The target is a bleomycin resistance protein from Bacteroidota: MISQIIPKLPFIDKQKTIDYYTNLGFEFVSDYGNYLIAVYNHSELHFFEFKDLMPTKSDFMLYLKISNNIDKFFDQIKAKNIEIHPNGTLETKPWHMKEFSLLDPNGTLLTFGEKV

The starting antibody Fv, numbered sequentially along its heavy chain (HC) and light chain (LC): VH: DVQLQESGPSLVKPSQTLSLTCSVTGDLGLVQVWSWIRKFPGNRLEYMGYVRGDGKTLYNPSLKSRISITRDTSKNQYYLDLNSVTTEDTATYYCANMQLQYWGQGTLVTVSA VL: DIVLTQSPATLSVTPGNSVSLSCRASQSVSNNLHWYQQKSHESPRLLIKYATTLLSGIPSRFSGSGSGTDFTLSINSVETEDFGMYFCQQNFGELITFGGGTKLEIK

Here is the predicted structure of the unmutated complex.
Amino acid sequence: MISQIIPKLPFIDKQKTIDYYTNLGFEFVSDYGNYLIAVYNHSELHFFEFKDLMPTKSDFMLYLKISNNIDKFFDQIKAKNIEIHPNGTLETKPWHMKEFSLLDPNGTLLTFGEKV
Amino acid sequence: DVQLQESGPSLVKPSQTLSLTCSVTGDLGLVQVWSWIRKFPGNRLEYMGYVRGDGKTLYNPSLKSRISITRDTSKNQYYLDLNSVTTEDTATYYCANMQLQYWGQGTLVTVSA
Amino acid sequence: DIVLTQSPATLSVTPGNSVSLSCRASQSVSNNLHWYQQKSHESPRLLIKYATTLLSGIPSRFSGSGSGTDFTLSINSVETEDFGMYFCQQNFGELITFGGGTKLEIK
Repeated sequence: MISQIIPKLPFIDKQKTIDYYTNLGFEFVSDYGNYLIAVYNHSELHFFEFKDLMPTKSDFMLYLKISNNIDKFFDQIKAKNIEIHPNGTLETKPWHMKEFSLLDPNGTLLTFGEKV
Repeated sequence: DVQLQESGPSLVKPSQTLSLTCSVTGDLGLVQVWSWIRKFPGNRLEYMGYVRGDGKTLYNPSLKSRISITRDTSKNQYYLDLNSVTTEDTATYYCANMQLQYWGQGTLVTVSA
Repeated sequence: DIVLTQSPATLSVTPGNSVSLSCRASQSVSNNLHWYQQKSHESPRLLIKYATTLLSGIPSRFSGSGSGTDFTLSINSVETEDFGMYFCQQNFGELITFGGGTKLEIK
């Protein structure tokens, strides 16, 4: 029986990736050099090394649900000077989600959403 | 800014359980994984283990049969229990985040008859 | 376990001179090597993360180098506040370990 689904995302530069996700509130619990494990509350992300990745051509993406209060979370992200994706600022979408997006240093699209 | 502070008894008798509390205040988003470290007389540091927000643990194999690290998220506290202590467990105990960037002040625990 | 060996155990220096502290790992830890300072009755203070990255607020006279198994902490023009214990720490894999420390003292 599947007990958990864990995304695997690429990284090009280990330290830039660790710093970026730490700034988002993740903590890295394992670092094997070419493979990283980060946690946030009950969620887990894995990162694999992909030195030849071109960030502008990356198709990696992750949707992160916010349980309570995406407006506050958005304000916290802005207060930390984390760049909001220019085409993904905080906005209510036709599918009844309030969303915004970030682009990590590896070109991975992170979309945060809360049901409205 | 986050603050961690250890508390508990300063003297424990051999064969008893050493129990300590780490209290966390400030920006709680900076501490998702809760660590314990100890410093022996003679300046040797030992990483003891951690507990994650989901309750999963990692323990130093040298302590695995004696150590328990737990948390109470409603109190923003986490706990160290070390069973069957001996005088060799005399040390200053610290709590810290996973990156070992934020540390408590440390608490000296002496194990003596 | 990955063993970290620090040398020398004690290093005596006159303020104004420069020093280098060594940390050697029993196996490669990539760049997963960090340096701490601990003064008497204080908690450890993180100086350098990932071998070379200086933490905010740490004086620029501190620097780190190395990768794999051999790492160095350098202090250019030691000041009186720099005396104390220095520890290396690794986080390659799952289990964190520390070096035995180097005591930096006035000559």

Every verdict on binding comes from scoring a predicted interface, so structures and outcomes alike are computed, not measured.

## Variant 1: Two edits per chain

HC Q32L/G53H with LC Y50R/N91H is strongly disfavored by the calculation. In the starting design, our first parent, HC Q32 hydrogen-bonds to target E27 and N41, and LC Y50 rests against target helix residues K14, Q15 and I18. Leucine removes a polar side chain, and arginine brings positive charge near target K14. Either could hurt, but the variant has no reliable modelled structure to check.

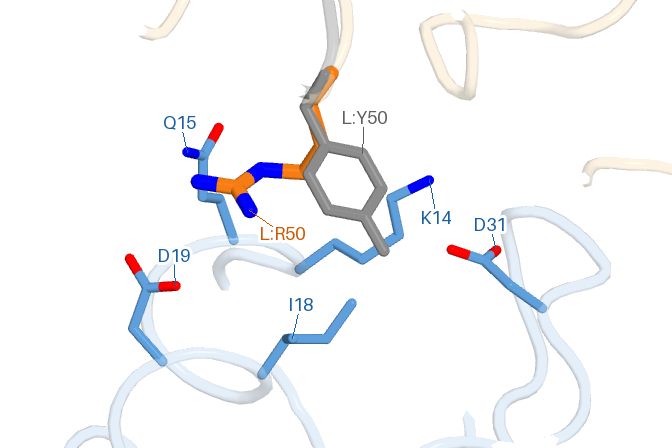
LC Y50R overlaid on the parent's pose, with the old side chain gray, the new one orange, and target K14, Q15, I18, D19 and D31 blue. Only one of the repeated predictions is pictured each time, with dashes for its possible hydrogen bonds; the description keeps to bonds found in a majority of the models.

## Variant 2: Four loops at once

HC L30M/G53T/M98R with LC F92Y is a better predicted binder and becomes the parent. HC R98 keeps methionine's contacts, adding packing against target E27 and a hydrogen bond to the target V29 backbone. LC Y92 still lies against target Y32 and now bonds to its backbone too.

HC T53 settles against target N41, and HC N97 and Q99 gain bonds to target E27, which HC M30 only grazes. Extra hydrogen bonding along this stretch of the target plausibly helps, though no single edit can take the credit.

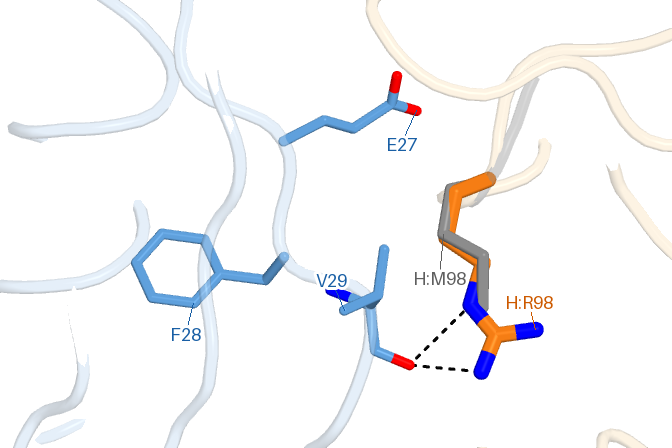
HC M98R beside target E27, F28 and V29.

## Variant 3: Heavy-chain charges

HC V31R/R52E is predicted to destabilize the complex severely. HC V31 hardly meets the target, but HC R52 lies on target V39 and forms a salt bridge with target E44. No dependable pose emerges, possibly because glutamate turns that attraction into repulsion.

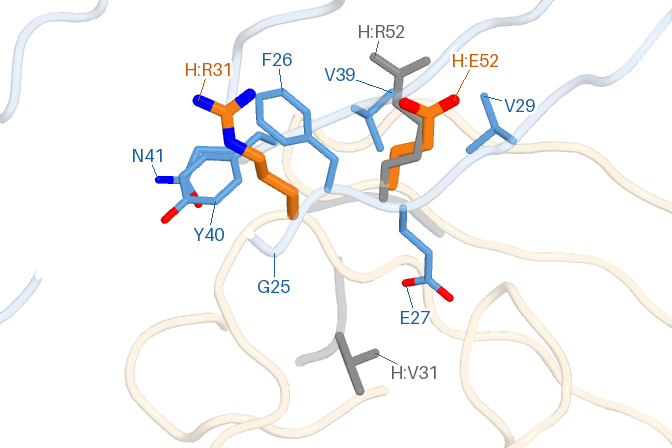
HC V31R/R52E overlaid on the parent's pose near target E27, V29, V39 and N41.

## Variant 4: Both CDR3 loops

With HC N97Y and LC G93N, the prediction scores far below the parent and leaves the pose uncertain. In the parent, HC N97 hydrogen-bonds to target E27, and LC G93 pairs backbone to backbone with target D31. The replacements might disturb either contact.

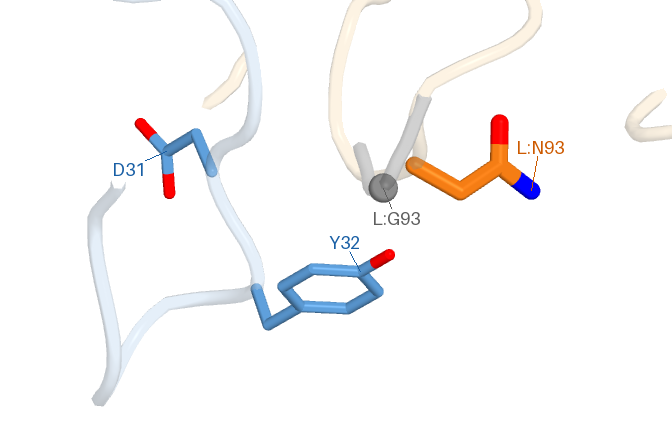
LC G93N placed on the parent's pose beside target D31 and Y32.

## Variant 5: Polar side chains

HC Q32R with LC N32T/N91G/Y92F is a poorer predicted binder. HC R32 adds bonds to target G25 and Y40, but LC T32 and F92 give up bonds to the backbones of target D31 and Y32, respectively. HC N97 and Q99 also lose their bonds to target E27. The losses seem to outweigh the gains.

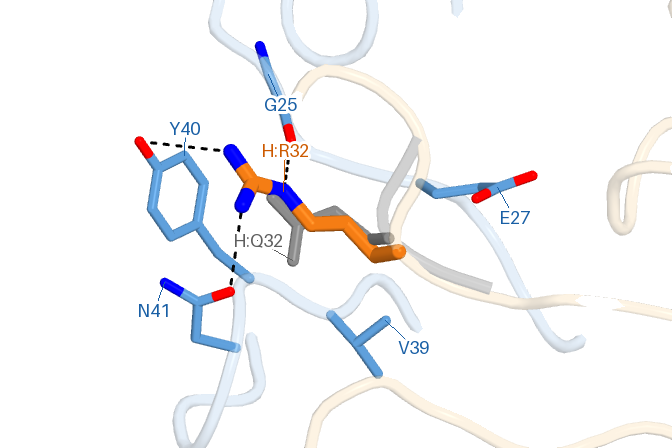
HC Q32R among target G25, E27, V39, Y40 and N41.

## Variant 6: CDR-H2 and the CDR3s

The calculation heavily disfavors HC D54L/N97S with LC N91L/Y92R. Three of the replaced residues have steady target partners: HC D54 meets H42, HC N97 meets E27, and LC Y92 meets Y32. Without a trustworthy new pose, the damage cannot be traced to one edit.

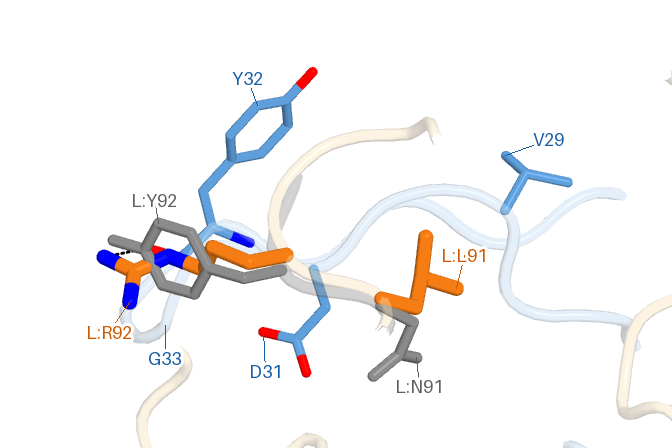
LC N91L/Y92R near target V29, D31, Y32 and G33.

## Variant 7: Neighbors in CDR-L1

LC S30N/N31Y is a much poorer predicted binder, with no settled placement on the target. LC S30 only brushes target K14, while LC N31 hydrogen-bonds to it. A bulky tyrosine may be unable to reproduce that short polar contact.

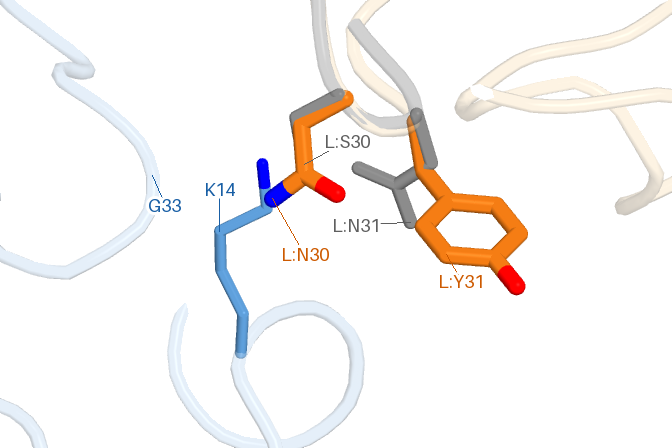
LC S30N/N31Y overlaid on the parent's pose near target K14 and G33.

## Variant 8: Lysine, serine and two tryptophans

A large destabilization is predicted for HC V31K/Q32S with LC S30W/G93W. Serine is probably too short to reach target Y40 and N41 as HC Q32 does, and the tryptophans add bulk near target K14 and D31. The modelled complex is too uncertain to separate these effects.

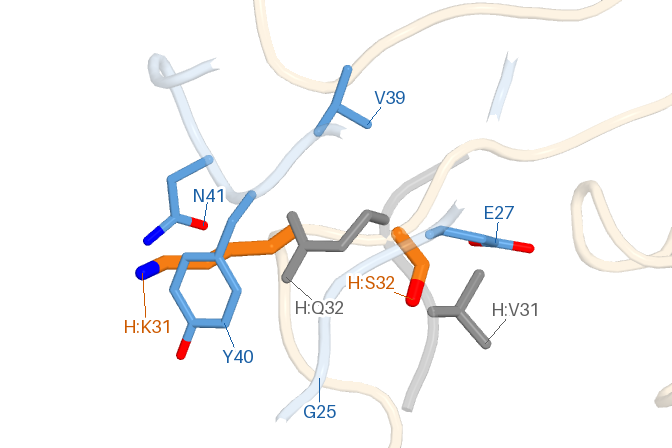
HC V31K/Q32S placed on the parent's pose near target G25, E27, Y40 and N41.

## Variant 9: A ring at LC 93

LC G93F scores about level with the parent and is not kept. The backbone bond to target D31 disappears, as does the bond from LC Y92 to target Y32. Meanwhile LC E94 gains a bond to target S30 and packing against target Y32, which may compensate. Bulk alone appears tolerable here.

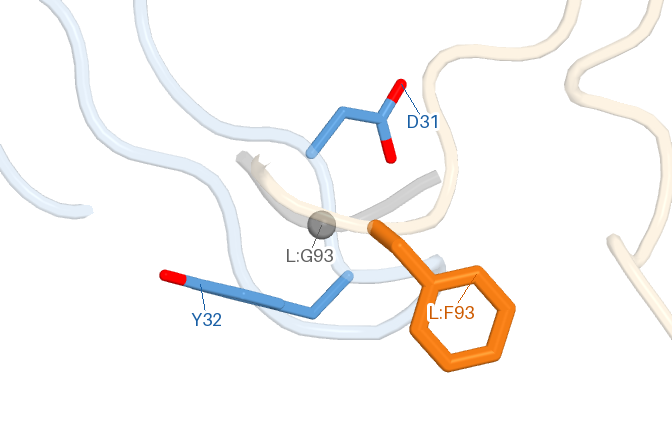
LC G93F beside target D31 and Y32.

## Variant 10: An acid at LC 93

LC G93D is sharply disfavored by the calculation, which finds no convincing pose. The parent's glycine bonds to the backbone of target D31, so aspartate would put two acids close together. Since the larger phenylalanine is tolerated, charge or the cost of burying a polar group is a likelier cause than size.

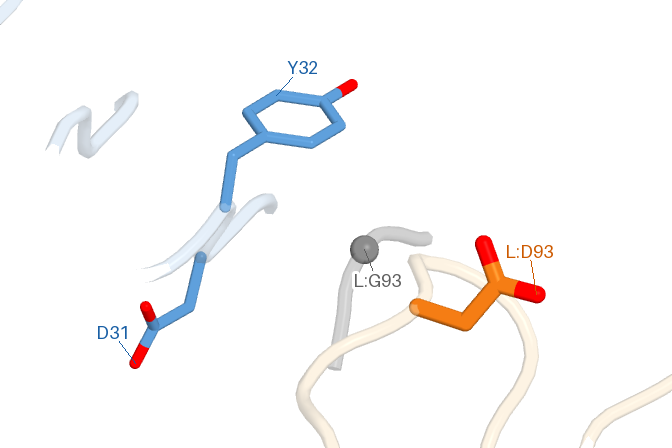
LC G93D beside target D31 and Y32.

## Variant 11: A ring at HC 58

HC L58F is predicted to stabilize the complex and is carried forward. Neither leucine nor phenylalanine touches the target consistently, so the effect is presumably indirect. LC E94 gains the same contacts with target S30 and Y32 as in variant 9, and this time LC Y92 keeps its hydrogen bond.

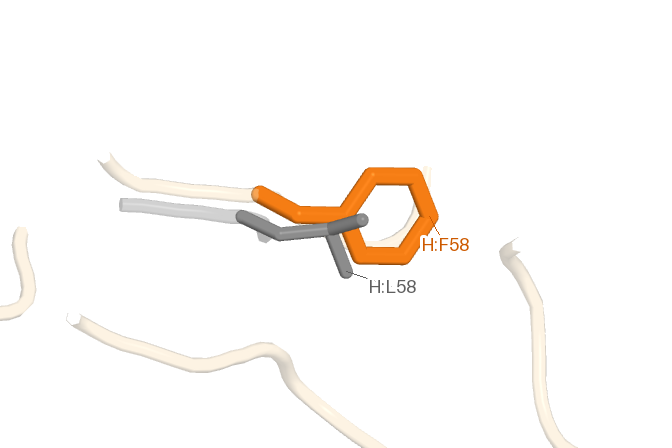
HC L58F, with no target residue close enough to draw.

## Variant 12: Small changes in CDR-L3

LC Y92F/G93A scores below the new parent in the prediction. LC A93 preserves the backbone bond to target D31 and touches target Y32. However, LC F92 loses the bond to that tyrosine's backbone, and LC E94 stops packing against it. As in variant 5, the missing hydroxyl is a suspect, though neither variant isolates it.

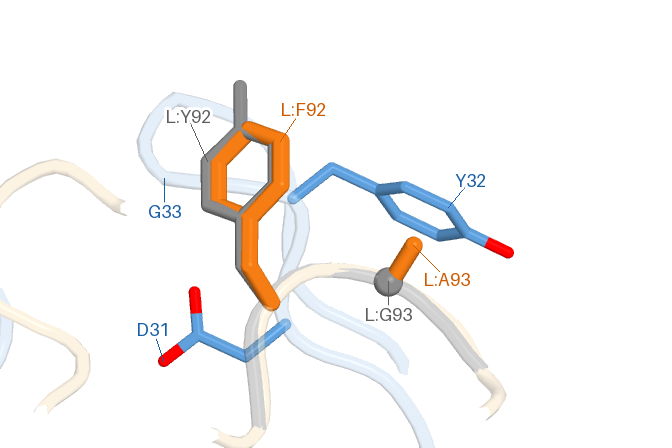
LC Y92F/G93A near target D31, Y32 and G33.

## Variant 13: Two smaller side chains

The calculation favors HC W34V/Q99S, and both edits join the parent. HC position 34 has no lasting target contact before or after. HC S99 gives up glutamine's bonds to target E27 and F28, and some packing on target N41 and Q15 is lost, while HC Q32 gains a bond to the target G25 backbone. These contacts do not readily explain the improvement.

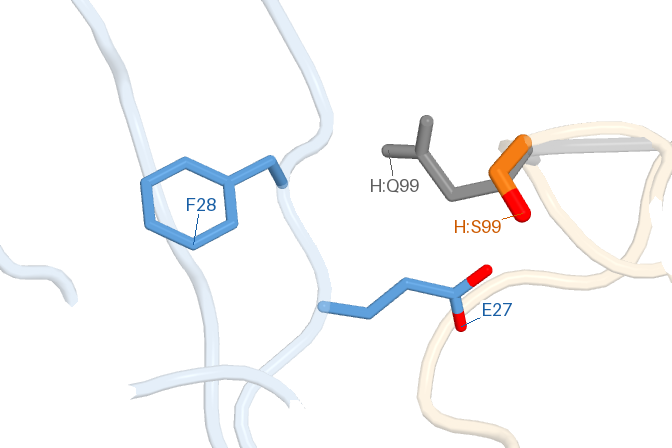
HC Q99S beside target E27 and F28.

## Variant 14: An acid at LC 31

LC N31E leaves predicted binding essentially unchanged, so the parent stays. A hydrogen bond to target K14 becomes a salt bridge, but neighboring LC N32 loses its bond to the target D31 backbone. The two changes may roughly cancel.

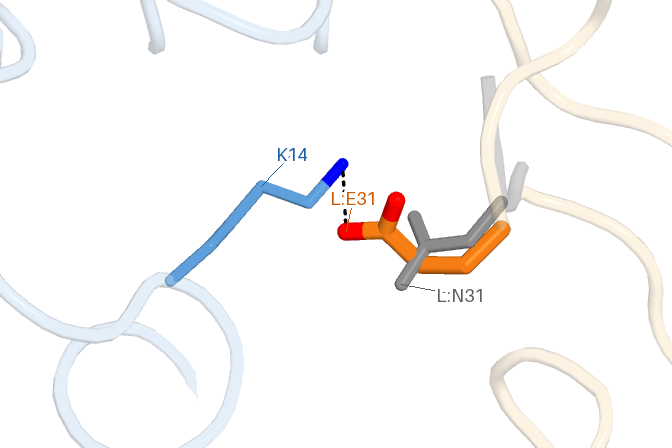
LC N31E beside target K14.

## Variant 15: Light-chain glycine and arginine

LC N32G/Y92R is predicted to destabilize the complex. LC R92 keeps tyrosine's packing and hydrogen bond with target Y32. Glycine, lacking a side chain, loses the bonds from LC N32 to target K14 and D31, and LC Y50 also loses a bond to target D31. That makes the glycine the likelier cause.

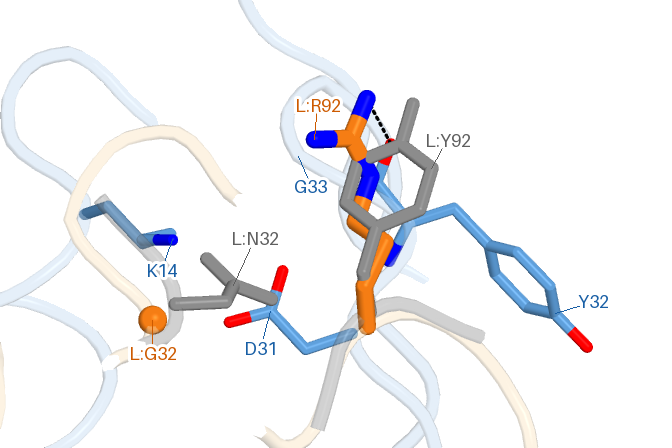
LC N32G/Y92R near target K14, D31, Y32 and G33.

## Variant 16: Valine at HC 54

HC D54V makes a poorer predicted binder. Valine still touches target H42 and adds target N41, but HC R52 loses packing on target E44, HC V33 loses packing on target V29, and HC N97 loses its bond to target E27. The branched, nonpolar side chain may shift how the heavy chain sits.

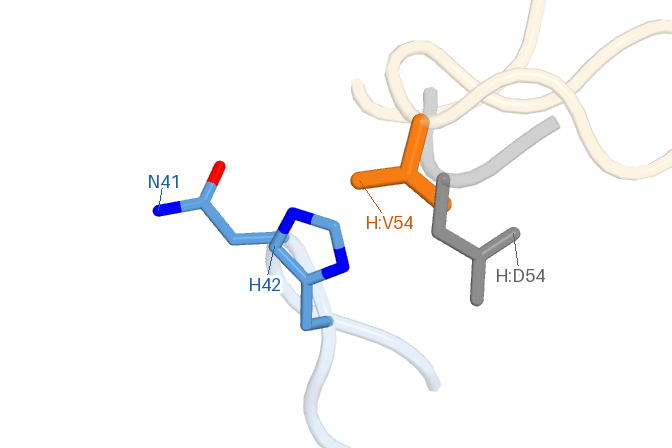
HC D54V beside target N41 and H42.

## Variant 17: Histidine at HC 98

HC R98H is disfavored by the calculation. Histidine keeps the main-chain bond to target E27 and still touches target V29, but loses arginine's packing on the former and bond to the latter's backbone. HC V33, HC N97 and LC Y50 also lose contacts. Arginine's reach and positive charge probably suit this acidic strand better.

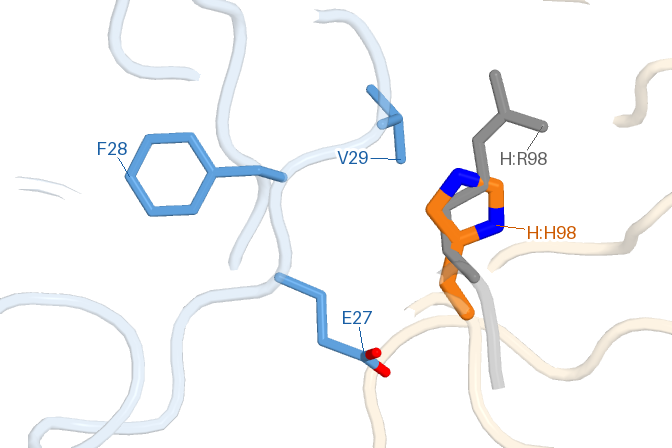
HC R98H beside target E27, F28 and V29.

## What the predictions favor

The best design is variant 13, a far better predicted binder than the start, carrying HC L30M/W34V/G53T/L58F/M98R/Q99S and LC F92Y: VH: DVQLQESGPSLVKPSQTLSLTCSVTGDLGMVQVVSWIRKFPGNRLEYMGYVRTDGKTFYNPSLKSRISITRDTSKNQYYLDLNSVTTEDTATYYCANRSLQYWGQGTLVTVSA VL: DIVLTQSPATLSVTPGNSVSLSCRASQSVSNNLHWYQQKSHESPRLLIKYATTLLSGIPSRFSGSGSGTDFTLSINSVETEDFGMYFCQQNYGELITFGGGTKLEIK

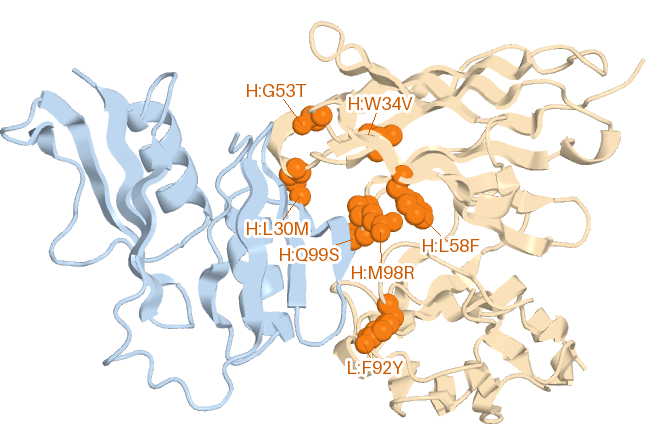
The final complex, with the target pale blue, the binder pale orange, and side chains that differ from the start as orange spheres.

The predictions favor a binder that hydrogen-bonds along the target strand from E27 to D31, including its backbone. HC Q32, V33, N97 and R98 gather around target E27, with long, positive arginine preferred over histidine at HC 98. Nearby, basic HC R52 pairs with target E44, and aspartate is preferred over valine at HC 54, against target H42.

On the light chain, the favored design offers polar LC N31 and N32 to target K14, aromatic LC Y50 to the target helix, and basic LC K49 to target D19. LC Y92, G93 and E94 hold target S30 through Y32, with tyrosine supplying both packing and a hydrogen bond. Positions without direct contact, such as HC 58, also deserve attention.

The calculations argue against an acid at LC 93 and, less directly, against reversing the charge at HC 52 or stripping hydrogen-bonding groups from LC 32 and 92. They also caution against judging an edit by its own new contacts, since losses elsewhere can offset them.